Mutating an antibody Fv against a VapC family toxin

The surface covered by this antibody Fv consisted mainly of helices and adjoining loops, with a hydrophobic patch bordered by acidic and polar side chains. It belonged to a type II toxin-antitoxin system VapC family toxin from Candidatus Methanoperedenaceae. Every structure and outcome described here was a computed prediction, not a laboratory measurement.

Target: MTESKKPGSKIILDTCVLLEYFLNSKKADEVEKLLNKIVSGELEGHISSSTITEITTIFIRENAENKIPEVLDFLKNSFLIIDTTPEIAFLAGTIKAKYQTREKGLSHVDAVICASAILFDCTIVTYDSEFDRVSEVIIKRPQNIK

Starting design: VH: QVQLKQSDAELVKPGASVKISCKASGYTLKPLVIHWVKQKPEQGLDWIGYIDVSDGEAKYNEKFKDKVTLTADKSSSTASMHLNSLTSEDSAVYFCKRFFNRSSYWGQGTTLTVSS VL: DILMTQSHKFMSTSVGDRVSITCKASQDVYDRVAWYQQKPGRSPKVLIYSASYRATGVPDRFTGSGSGTDFTLTISNVQSEDLTDYFCQQFYDLPFTFGVGTKLELK

In silico complex, binder last:
Amino acid sequence: MTESKKPGSKIILDTCVLLEYFLNSKKADEVEKLLNKIVSGELEGHISSSTITEITTIFIRENAENKIPEVLDFLKNSFLIIDTTPEIAFLAGTIKAKYQTREKGLSHVDAVICASAILFDCTIVTYDSEFDRVSEVIIKRPQNIK
Amino acid sequence: QVQLKQSDAELVKPGASVKISCKASGYTLKPLVIHWVKQKPEQGLDWIGYIDVSDGEAKYNEKFKDKVTLTADKSSSTASMHLNSLTSEDSAVYFCKRFFNRSSYWGQGTTLTVSS
Amino acid sequence: DILMTQSHKFMSTSVGDRVSITCKASQDVYDRVAWYQQKPGRSPKVLIYSASYRATGVPDRFTGSGSGTDFTLTISNVQSEDLTDYFCQQFYDLPFTFGVGTKLELK
């Protein structure tokens, strides 16, 4: 836990950002530039442990299970992996309830990412507009990270 | 697993140039950034710079900008550090490393001795 | 350049003791500090990153604390293998400078 913070230098990636890279989409090159800033030390990257769950699921479903050891090693060495502690879980529930409407709600994973971002003072990097409603967090798209 | 193998120790004369290489083996992912660190026995560690192996873009500690040139060969996953106009002050162990501050993926070190 | 100062080049301790190694930055670096251990003839090994987060595989007896300009690496229950060199490094701004190191020795 820290009491002093550098604005904008701590980021947490939504799973969708990493999937653009691992699945080699049209956005893979811009995500690669972001990843290079993380592995160079210019940005401090974070992911939720739930992101590992989601990536593992997709790799198994795509018959690429043999690549999981290398991907996990890359994530463990590039990112601080934030576990869902009771403190994060309570805050995530608070956020989820606050932004729940009759027609819309944050997913469980999105709420955990928001809670993690608040507690670790991270900017959330995502392509998903669902985060834009959450006033407690700062959101940026991968292409807008400098 | 990914390993970093550095070139062998060098014994060189003042005024010469040298290339120290760092090869990443077992690497299949695209992001590969190699940091370089200098260590003199009694003086601690100096961060030299890094190079992105995928496109050859480098950033330098200004202290080393006129001494060091970083290059990369994407096809062999190899980064190289070129030191010019060698003096006894360049005698040190040089390390390459992958991942900045969360990992123990360091090369074994290359000892450079500049005899004056 | 940001100067990282480790005020004690040498510190003496005994196995089983608690020791604290300090590092001071010449300006606010927030929590952008890492701690390294280096054994003779070996490459450095990261112990702590972002001031307080333990790297994978690092024993619980290593803890990091501090923010701003003052940082501490604490080793509880010192083991014989801990009697080696420790460096801090800031990664707030280029160049990512190191402290000169602290050698932990047997009393």
């Amino acid at each position: 836990m820290t009491e002093s913070k550098k604005p904008g230098s701590k980021i947490i990636l939504d799973t969708c950002v990493l999937l653009e890279y691992f699945l080699n989409s049209k956005k893979a090159d811009e995500v690669e530039k972001l990843l290079n800033k993380i592995v160079s030390g210019e940005l401090e990257g974070h992911i939720s442990s739930s992101t590992i769950t989601e990536i593992t699921t997709i790799f198994i479903r795509e018959n690429a299970e043999n690549k999981i050891p290398e991907v996990l090693d890359f994530l463990k060495n590039s990112f601080l992996i934030i576990d869902t502690t009771p403190e994060i879980a309570f805050l995530a529930g608070t956020i989820k309830a606050k932004y729940q409407t009759r027609e819309k709600g944050l997913s469980h994973v999105d709420a955990v990412i928001c809670a993690s971002a608040i507690l670790f003072d991270c900017t959330i990097v995502t392509y998903d507009s669902e985060f834009d409603r959450v006033s407690e967090v700062i959101i940026k798209r991968p292409q807008n990270i400098k | 697993q990914v390993q970093l193998k550095q070139s062998d120790a060098e014994l060189v004369k003042p005024g010469a140039s040298v290339k120290i290489s760092c090869k990443a083996s077992g690497y299949t992912l695209k992001p590969l950034v190699i940091h370089w660190v200098k260590q003199k026995p009694e003086q601690g560690l100096d961060w030299i710079g890094y190079i992105d192996v995928s496109d050859g873009e480098a950033k330098y500690n200004e202290k080393f900008k006129d001494k060091v040139t970083l290059t990369a060969d994407k096809s062999s996953s190899t980064a190289s550090m070129h030191l010019n106009s060698l003096t006894s002050e360049d005698s040190a162990v040089y390390f390459c490393k992958r991942f900045f501050n969360r990992s123990s993926y360091w090369g074994q070190g290359t000892t450079l001795t500049v005899s004056s | 350049d940001i100067l990282m100062t480790q005020s004690h080049k040498f510190m003496s301790t005994s196995v089983g003791d608690r020791v604290s190694i300090t590092c001071k930055a010449s300006q606010d670096v927030y929590d952008r500090v890492a701690w390294y251990q280096q054994k003779p003839g070996r490459s450095p090994k990261v112990l702590i990153y972002s001031a307080s987060y333990r790297a994978t595989g690092v024993p619980d007896r290593f803890t990091g604390s501090g923010s701003g300009t003052d940082f501490t690496l604490t080793i509880s229950n010192v083991q014989s293998e801990d009697l080696t060199d420790y460096f801090c490094q800031q990664f707030y701004d280029l160049p990512f400078t190191f402290g000169v190191g602290t050698k932990l020795e047997l009393k």

Numbering ran sequentially along each chain, following no antibody scheme. At the start, CDR-H1 lay over target Y21, L35, V39 and F74, CDR-H2 met target N36 and E42, and CDR-H3 reached from target V39 to N77. The light chain covered a flank including target K6, E44 and L80. Each variant was made from, and compared with, the best design so far, called the incumbent.

1. Light-chain Y92E, applied to the starting design, yielded a binder predicted to be tighter. In CDR-L3, the tyrosine had rested against target K6 and hydrogen-bonded to it through the backbone. Glutamate only grazed that lysine, while heavy-chain F100 gained packing against target V39. A negative charge may have suited the target's lysine-rich N-terminus, although no salt bridge appeared. This variant became the incumbent.

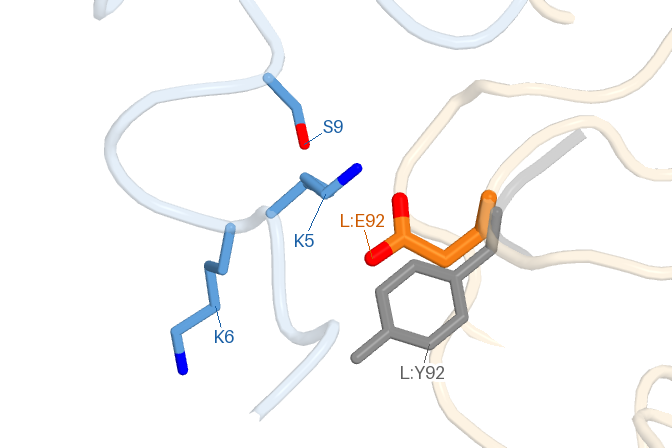
Light-chain Y92E, with the old side chain in gray, the new one in orange, and target K5, K6 and S9 in blue. Throughout, dashed lines are the polar contacts of just the one model drawn; the description keeps to bonds found in a majority of the models.

2. The complex bearing heavy-chain S54K and N101R was predicted to be looser than the incumbent's. In CDR-H2, lysine replaced a marginal contact with salt bridges to target D29 and E32. In CDR-H3, arginine traded a hydrogen bond to the target S78 backbone for a backbone bond with target N77 and packing against E44 and L80. Heavy-chain K30 lost its bond to target Y21, and heavy-chain F100 its packing against target V39. Those losses may have outweighed the gains, and the pair was dropped.

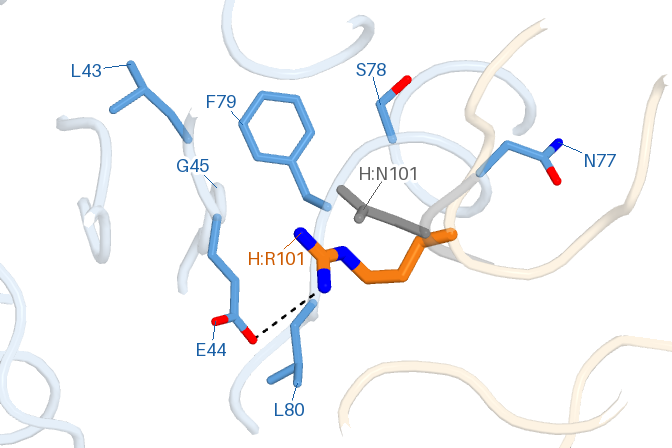
Heavy-chain N101R beside target E44, N77, S78 and L80.

3. Set against the incumbent, the variant with heavy-chain L29V and F99K was predicted to bind far more weakly. The leucine had lain against target F22, E70 and F74, and the phenylalanine against target V39 and F74. No reliable placement emerged for the variant. Shortening one hydrophobic side chain and charging another plausibly undermined the same patch, but their effects could not be separated.

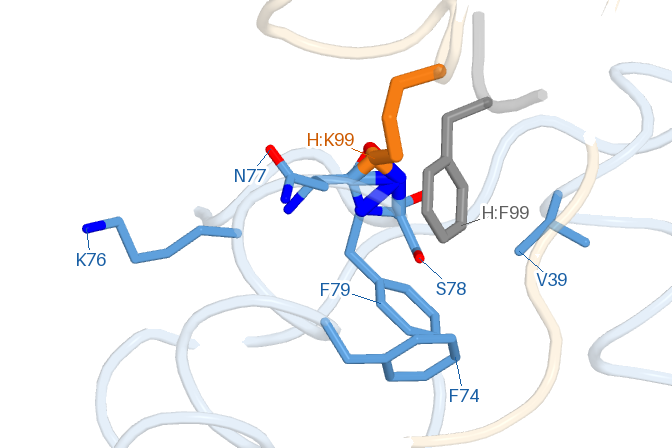
Heavy-chain F99K with target V39, F74 and N77.

4. With heavy-chain F99M alone, the modelled grip on the target loosened sharply. The binding arrangement became uncertain, leaving methionine's contacts unknown. Since methionine is also hydrophobic, the result suggested that this CDR-H3 position, beside target V39 and F74, needed the shape or rigidity of a ring.

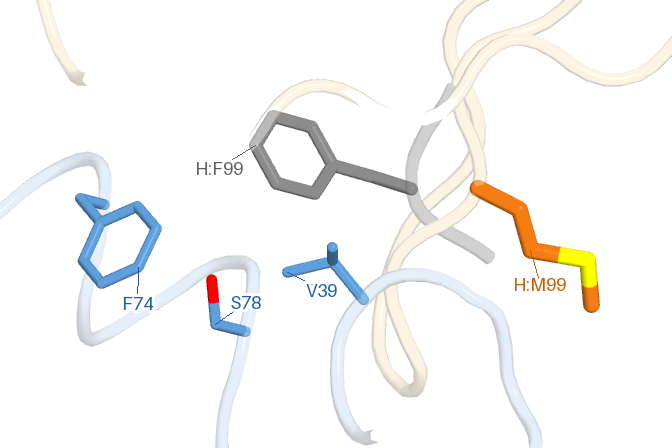
Heavy-chain F99M near target V39, F74 and S78.

5. The binder bearing heavy-chain Y27K and K59H was expected to stick far worse than the incumbent. The tyrosine had leaned on target F74, and the original lysine had formed a salt bridge with target E42. The variant could not be positioned with confidence. A new charge beside a hydrophobic patch, the removal of a complementary one, or both could have been responsible.

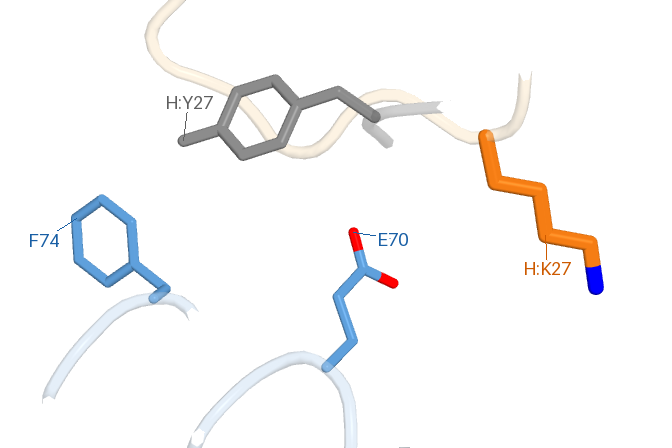
Heavy-chain Y27K with target E70 and F74, the variant overlaid on the earlier design's pose.

6. Heavy-chain R102Y yielded a far looser binder in the prediction. This CDR-H3 arginine had lain along target K76 and N77 and hydrogen-bonded to the K76 backbone. Tyrosine touched target K76 and L80 but lacked that bond, and packing was lost between heavy-chain V33 and target N36 and between heavy-chain F100 and target V39. A long, flexible hydrogen-bond donor probably suited this helix end better than a stiff ring.

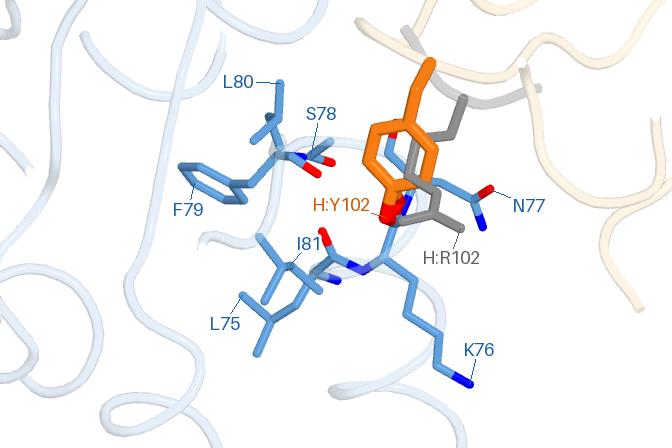
Heavy-chain R102Y alongside target K76, N77 and L80.

7. The complex formed with heavy-chain L32Y was computed to be much looser than the incumbent's. This CDR-H1 leucine had engaged target N36 only through its backbone, and the variant gave no trustworthy pose. The contacts did not explain so large a loss, though the bulkier ring may have distorted the loop.

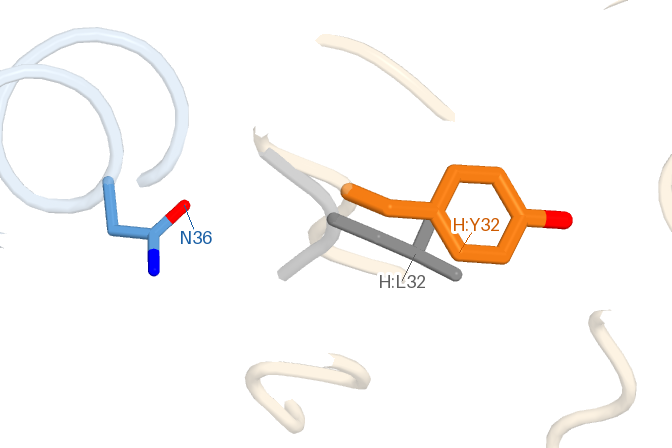
Heavy-chain L32Y next to target N36.

8. Compared with the incumbent, the heavy-chain T28G variant was predicted to bind more weakly. Threonine had hydrogen-bonded to target E70 through both backbone and side chain. Glycine scarcely reached that glutamate, and neighbouring heavy-chain L29 came away from target F74. Removing the hydroxyl and freeing the backbone probably unsettled this end of CDR-H1.

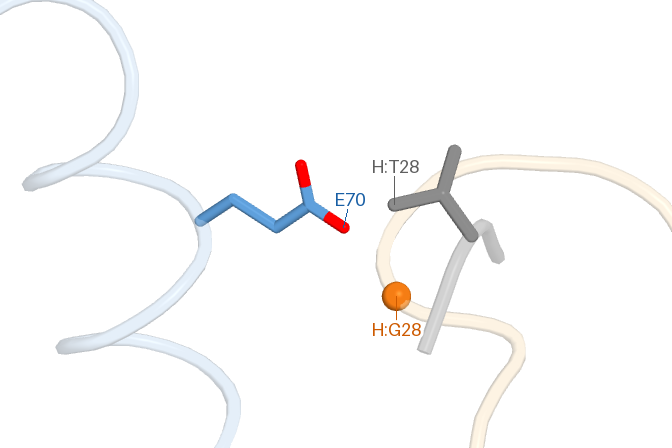
Heavy-chain T28G with target E70, the old binder superimposed on the new pose.

9. The predicted grip of the heavy-chain F100S variant tightened. Phenylalanine had covered target V39, S40 and G41, whereas serine hydrogen-bonded to target N77. Heavy-chain N101 also settled against target N77 and moved its hydrogen bond from the backbone of target S78 to that of F79, while heavy-chain P31 reached target V39. The small polar residue seemed to let CDR-H3 reseat itself. The mutation joined light-chain Y92E in the incumbent.

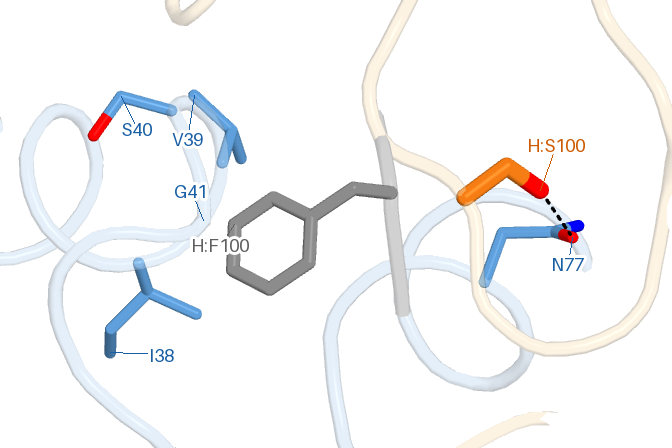
Heavy-chain F100S among target V39, S40, G41 and N77.

10. The binder bearing heavy-chain P31L was expected to stick about as well as the incumbent. Leucine met the same hydrophobic cluster as proline: target Y21, L35, V39 and F74. Adjacent heavy-chain K30 lost its backbone bond to target Y21 and its packing against target E32. The site apparently accepted either nonpolar residue, and the incumbent stayed.

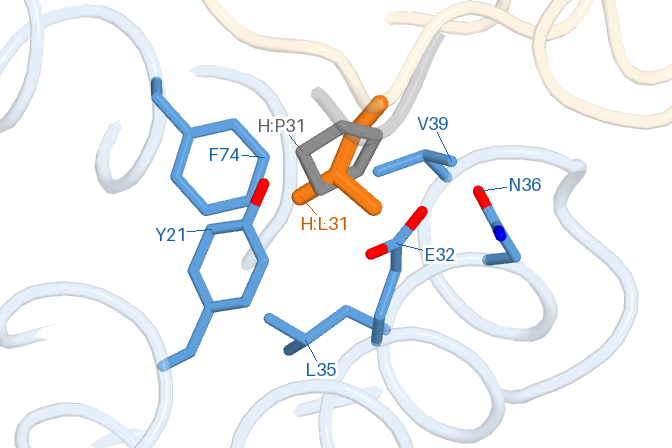
Heavy-chain P31L facing target Y21, L35, V39 and F74.

11. Heavy-chain P31L and light-chain D31T, applied together, yielded a binder modelled as tighter. Leucine again kept proline's partners, and heavy-chain K30 exchanged its earlier contacts for a salt bridge with target E32. In CDR-L1, aspartate had sat near the like charge of target E44, which neutral threonine merely brushed. Because the leucine alone had made little difference, the gain pointed to the threonine, at least in this pairing, probably through relief of repulsion. Both mutations entered the incumbent.

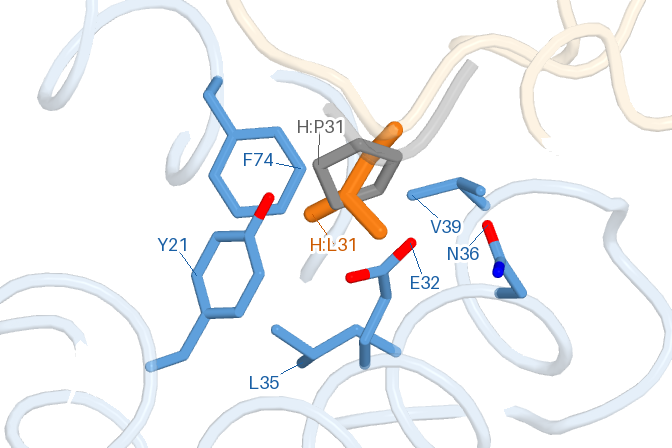
Heavy-chain P31L with target Y21, E32, L35, V39 and F74.

12. The complex bearing heavy-chain L29F and light-chain Y53R was predicted to be looser than the incumbent's. Phenylalanine added packing against target Y21 and F22 but lacked leucine's backbone bond to target E70. In CDR-L2, arginine lay against target L80, whereas tyrosine had only skimmed target F120. Heavy-chain R98 gained a salt bridge to target D73, but heavy-chain T28 lost its backbone bond to target E70, and CDR-H3 lost some packing against target V39 and N77. The ring may have displaced CDR-H1, although neither mutation was isolated.

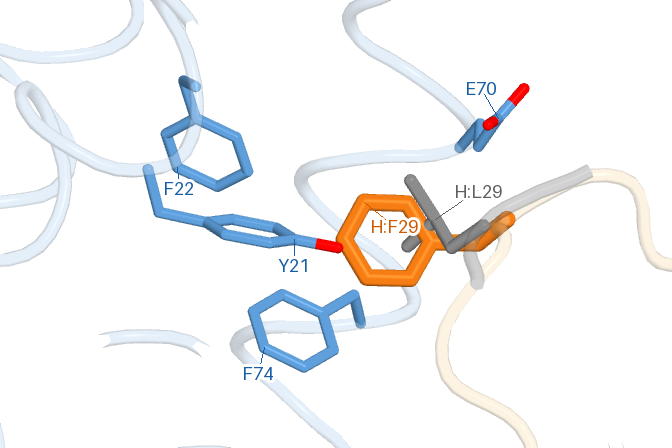
Heavy-chain L29F beside target Y21, F22, E70 and F74.

13. The heavy-chain S54K variant and the incumbent were predicted to bind about equally. Serine had hardly touched target E32 and N36. Lysine formed a salt bridge with target E32, but heavy-chain K30 lost its own bridge to that residue, and heavy-chain R102 lost a backbone bond to target N77. One lysine seemed simply to replace another at the same carboxylate, and the mutation was not kept.

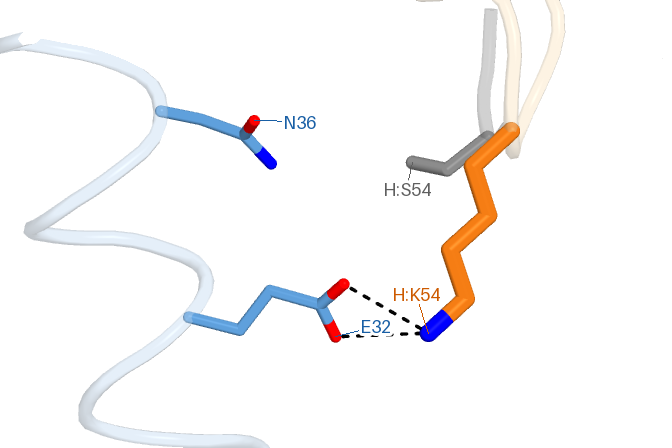
Heavy-chain S54K near target E32 and N36.

14. With heavy-chain N101P, the computed grip neither tightened nor loosened appreciably. Asparagine's hydrogen bonds to the backbones of target N77 and F79 gave way to proline packing against target S78 and L80. Light-chain Y49 and S50 gained contacts with target E44, while heavy-chain T28 lost its backbone bond to target E70 and heavy-chain L31 left target V39. Gains and losses appeared to cancel, and the asparagine stayed.

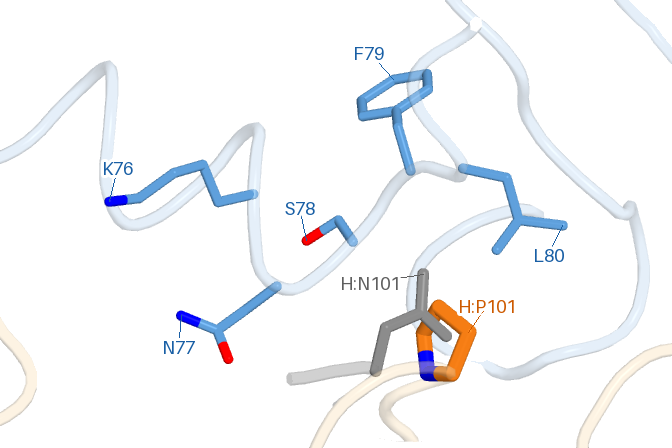
Heavy-chain N101P alongside target N77, S78, F79 and L80.

15. The binder bearing heavy-chain V33Q and R102W was expected to stick much worse than the incumbent. Valine had sat against target V39 and S40, and arginine had engaged target K76 and N77. No dependable arrangement was found for the variant. The result echoed the earlier aromatic replacement of this arginine, but a longer, polar glutamine against target V39 could also have been costly.

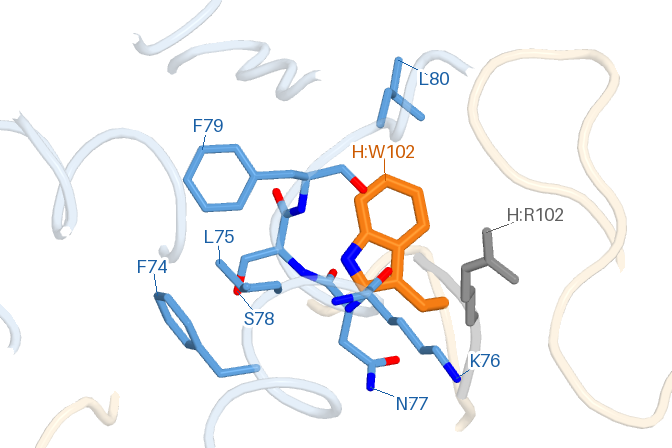
Heavy-chain R102W with target K76, N77 and L80, the variant overlaid on the earlier design's pose.

16. Heavy-chain L29Y, applied alone, yielded a binder predicted to be looser. Tyrosine kept leucine's packing against target E70 and F74 and added target Y21 and F22. However, heavy-chain positions 28 and 29 lost their backbone bonds to target E70, just as with phenylalanine, and heavy-chain K30 lost its salt bridge. An aromatic ring here probably gained packing at the cost of the loop's alignment.

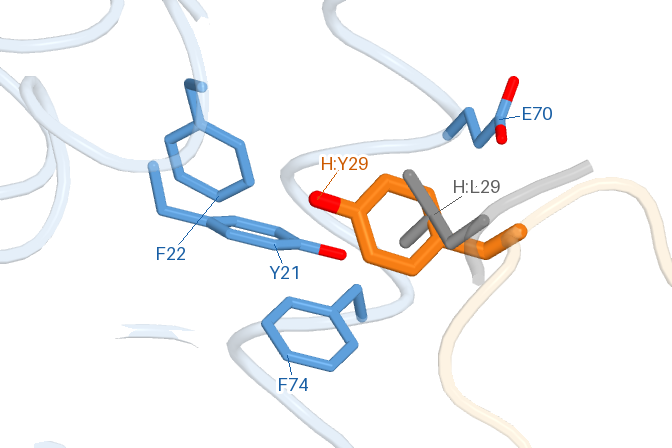
Heavy-chain L29Y facing target Y21, F22, E70 and F74.

17. The complex formed with light-chain D28S was predicted to be about as tight as the incumbent's. This CDR-L1 aspartate had made no consistent contact, and serine only grazed target E3. The position was probably too peripheral to matter much, and the mutation was left out.

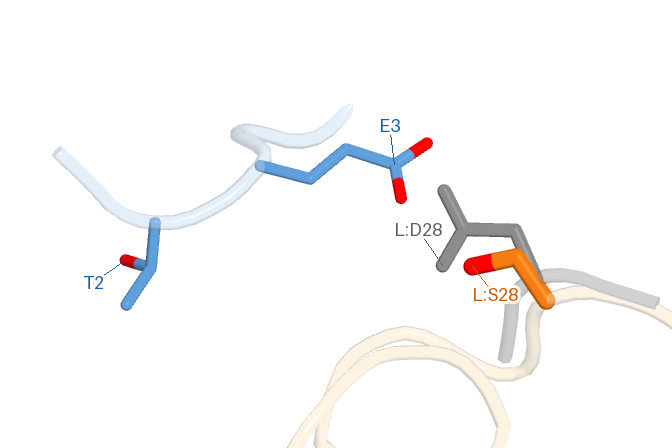
Light-chain D28S near target T2 and E3.

The best design overall was variant 11, which carried heavy-chain P31L and F100S with light-chain D31T and Y92E. It was predicted to bind far better than the starting design, with a confidently modelled interface.

Final design: VH: QVQLKQSDAELVKPGASVKISCKASGYTLKLLVIHWVKQKPEQGLDWIGYIDVSDGEAKYNEKFKDKVTLTADKSSSTASMHLNSLTSEDSAVYFCKRFSNRSSYWGQGTTLTVSS VL: DILMTQSHKFMSTSVGDRVSITCKASQDVYTRVAWYQQKPGRSPKVLIYSASYRATGVPDRFTGSGSGTDFTLTISNVQSEDLTDYFCQQFEDLPFTFGVGTKLELK

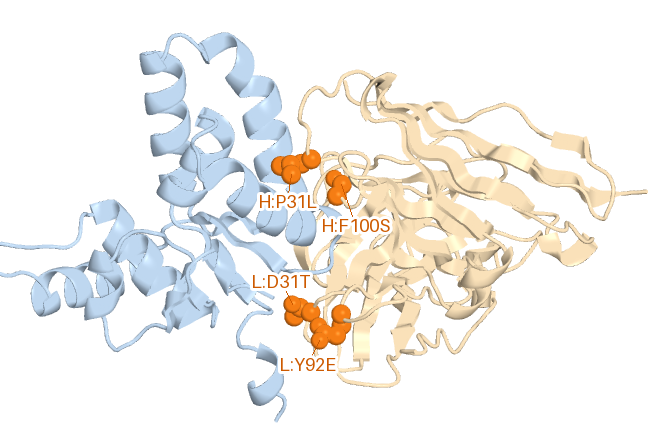
The whole final complex, with the target in pale blue, the binder in pale orange, and side chains that differ from the start as orange spheres.

The predictions favored nonpolar side chains of the right size over target Y21, L35, V39 and F74: leucine at heavy-chain 29, leucine or proline at heavy-chain 31, and the retained heavy-chain V33 and F99. Heavy-chain T28 and the backbone of heavy-chain L29 tied this region to target E70. Around target K76 and N77, they favored hydrogen bonding from CDR-H3, with a small serine at heavy-chain 100 and arginine at 102, while position 101 tolerated proline.

Along the acidic border, the favored design paired heavy-chain K30 with target E32, heavy-chain K59 with target E42, and light-chain R32 with target E44. It also had a neutral residue at light-chain 31 and glutamate at light-chain 92, near target K6.

The predictions disfavored aromatic rings at heavy-chain 29, 32 and 102, glycine at heavy-chain 28, and flexible replacements for the ring at heavy-chain 99. A second lysine aimed at target E32 brought no predicted benefit, and extra packing was best avoided where it cost CDR-H1 its backbone bonds to target E70.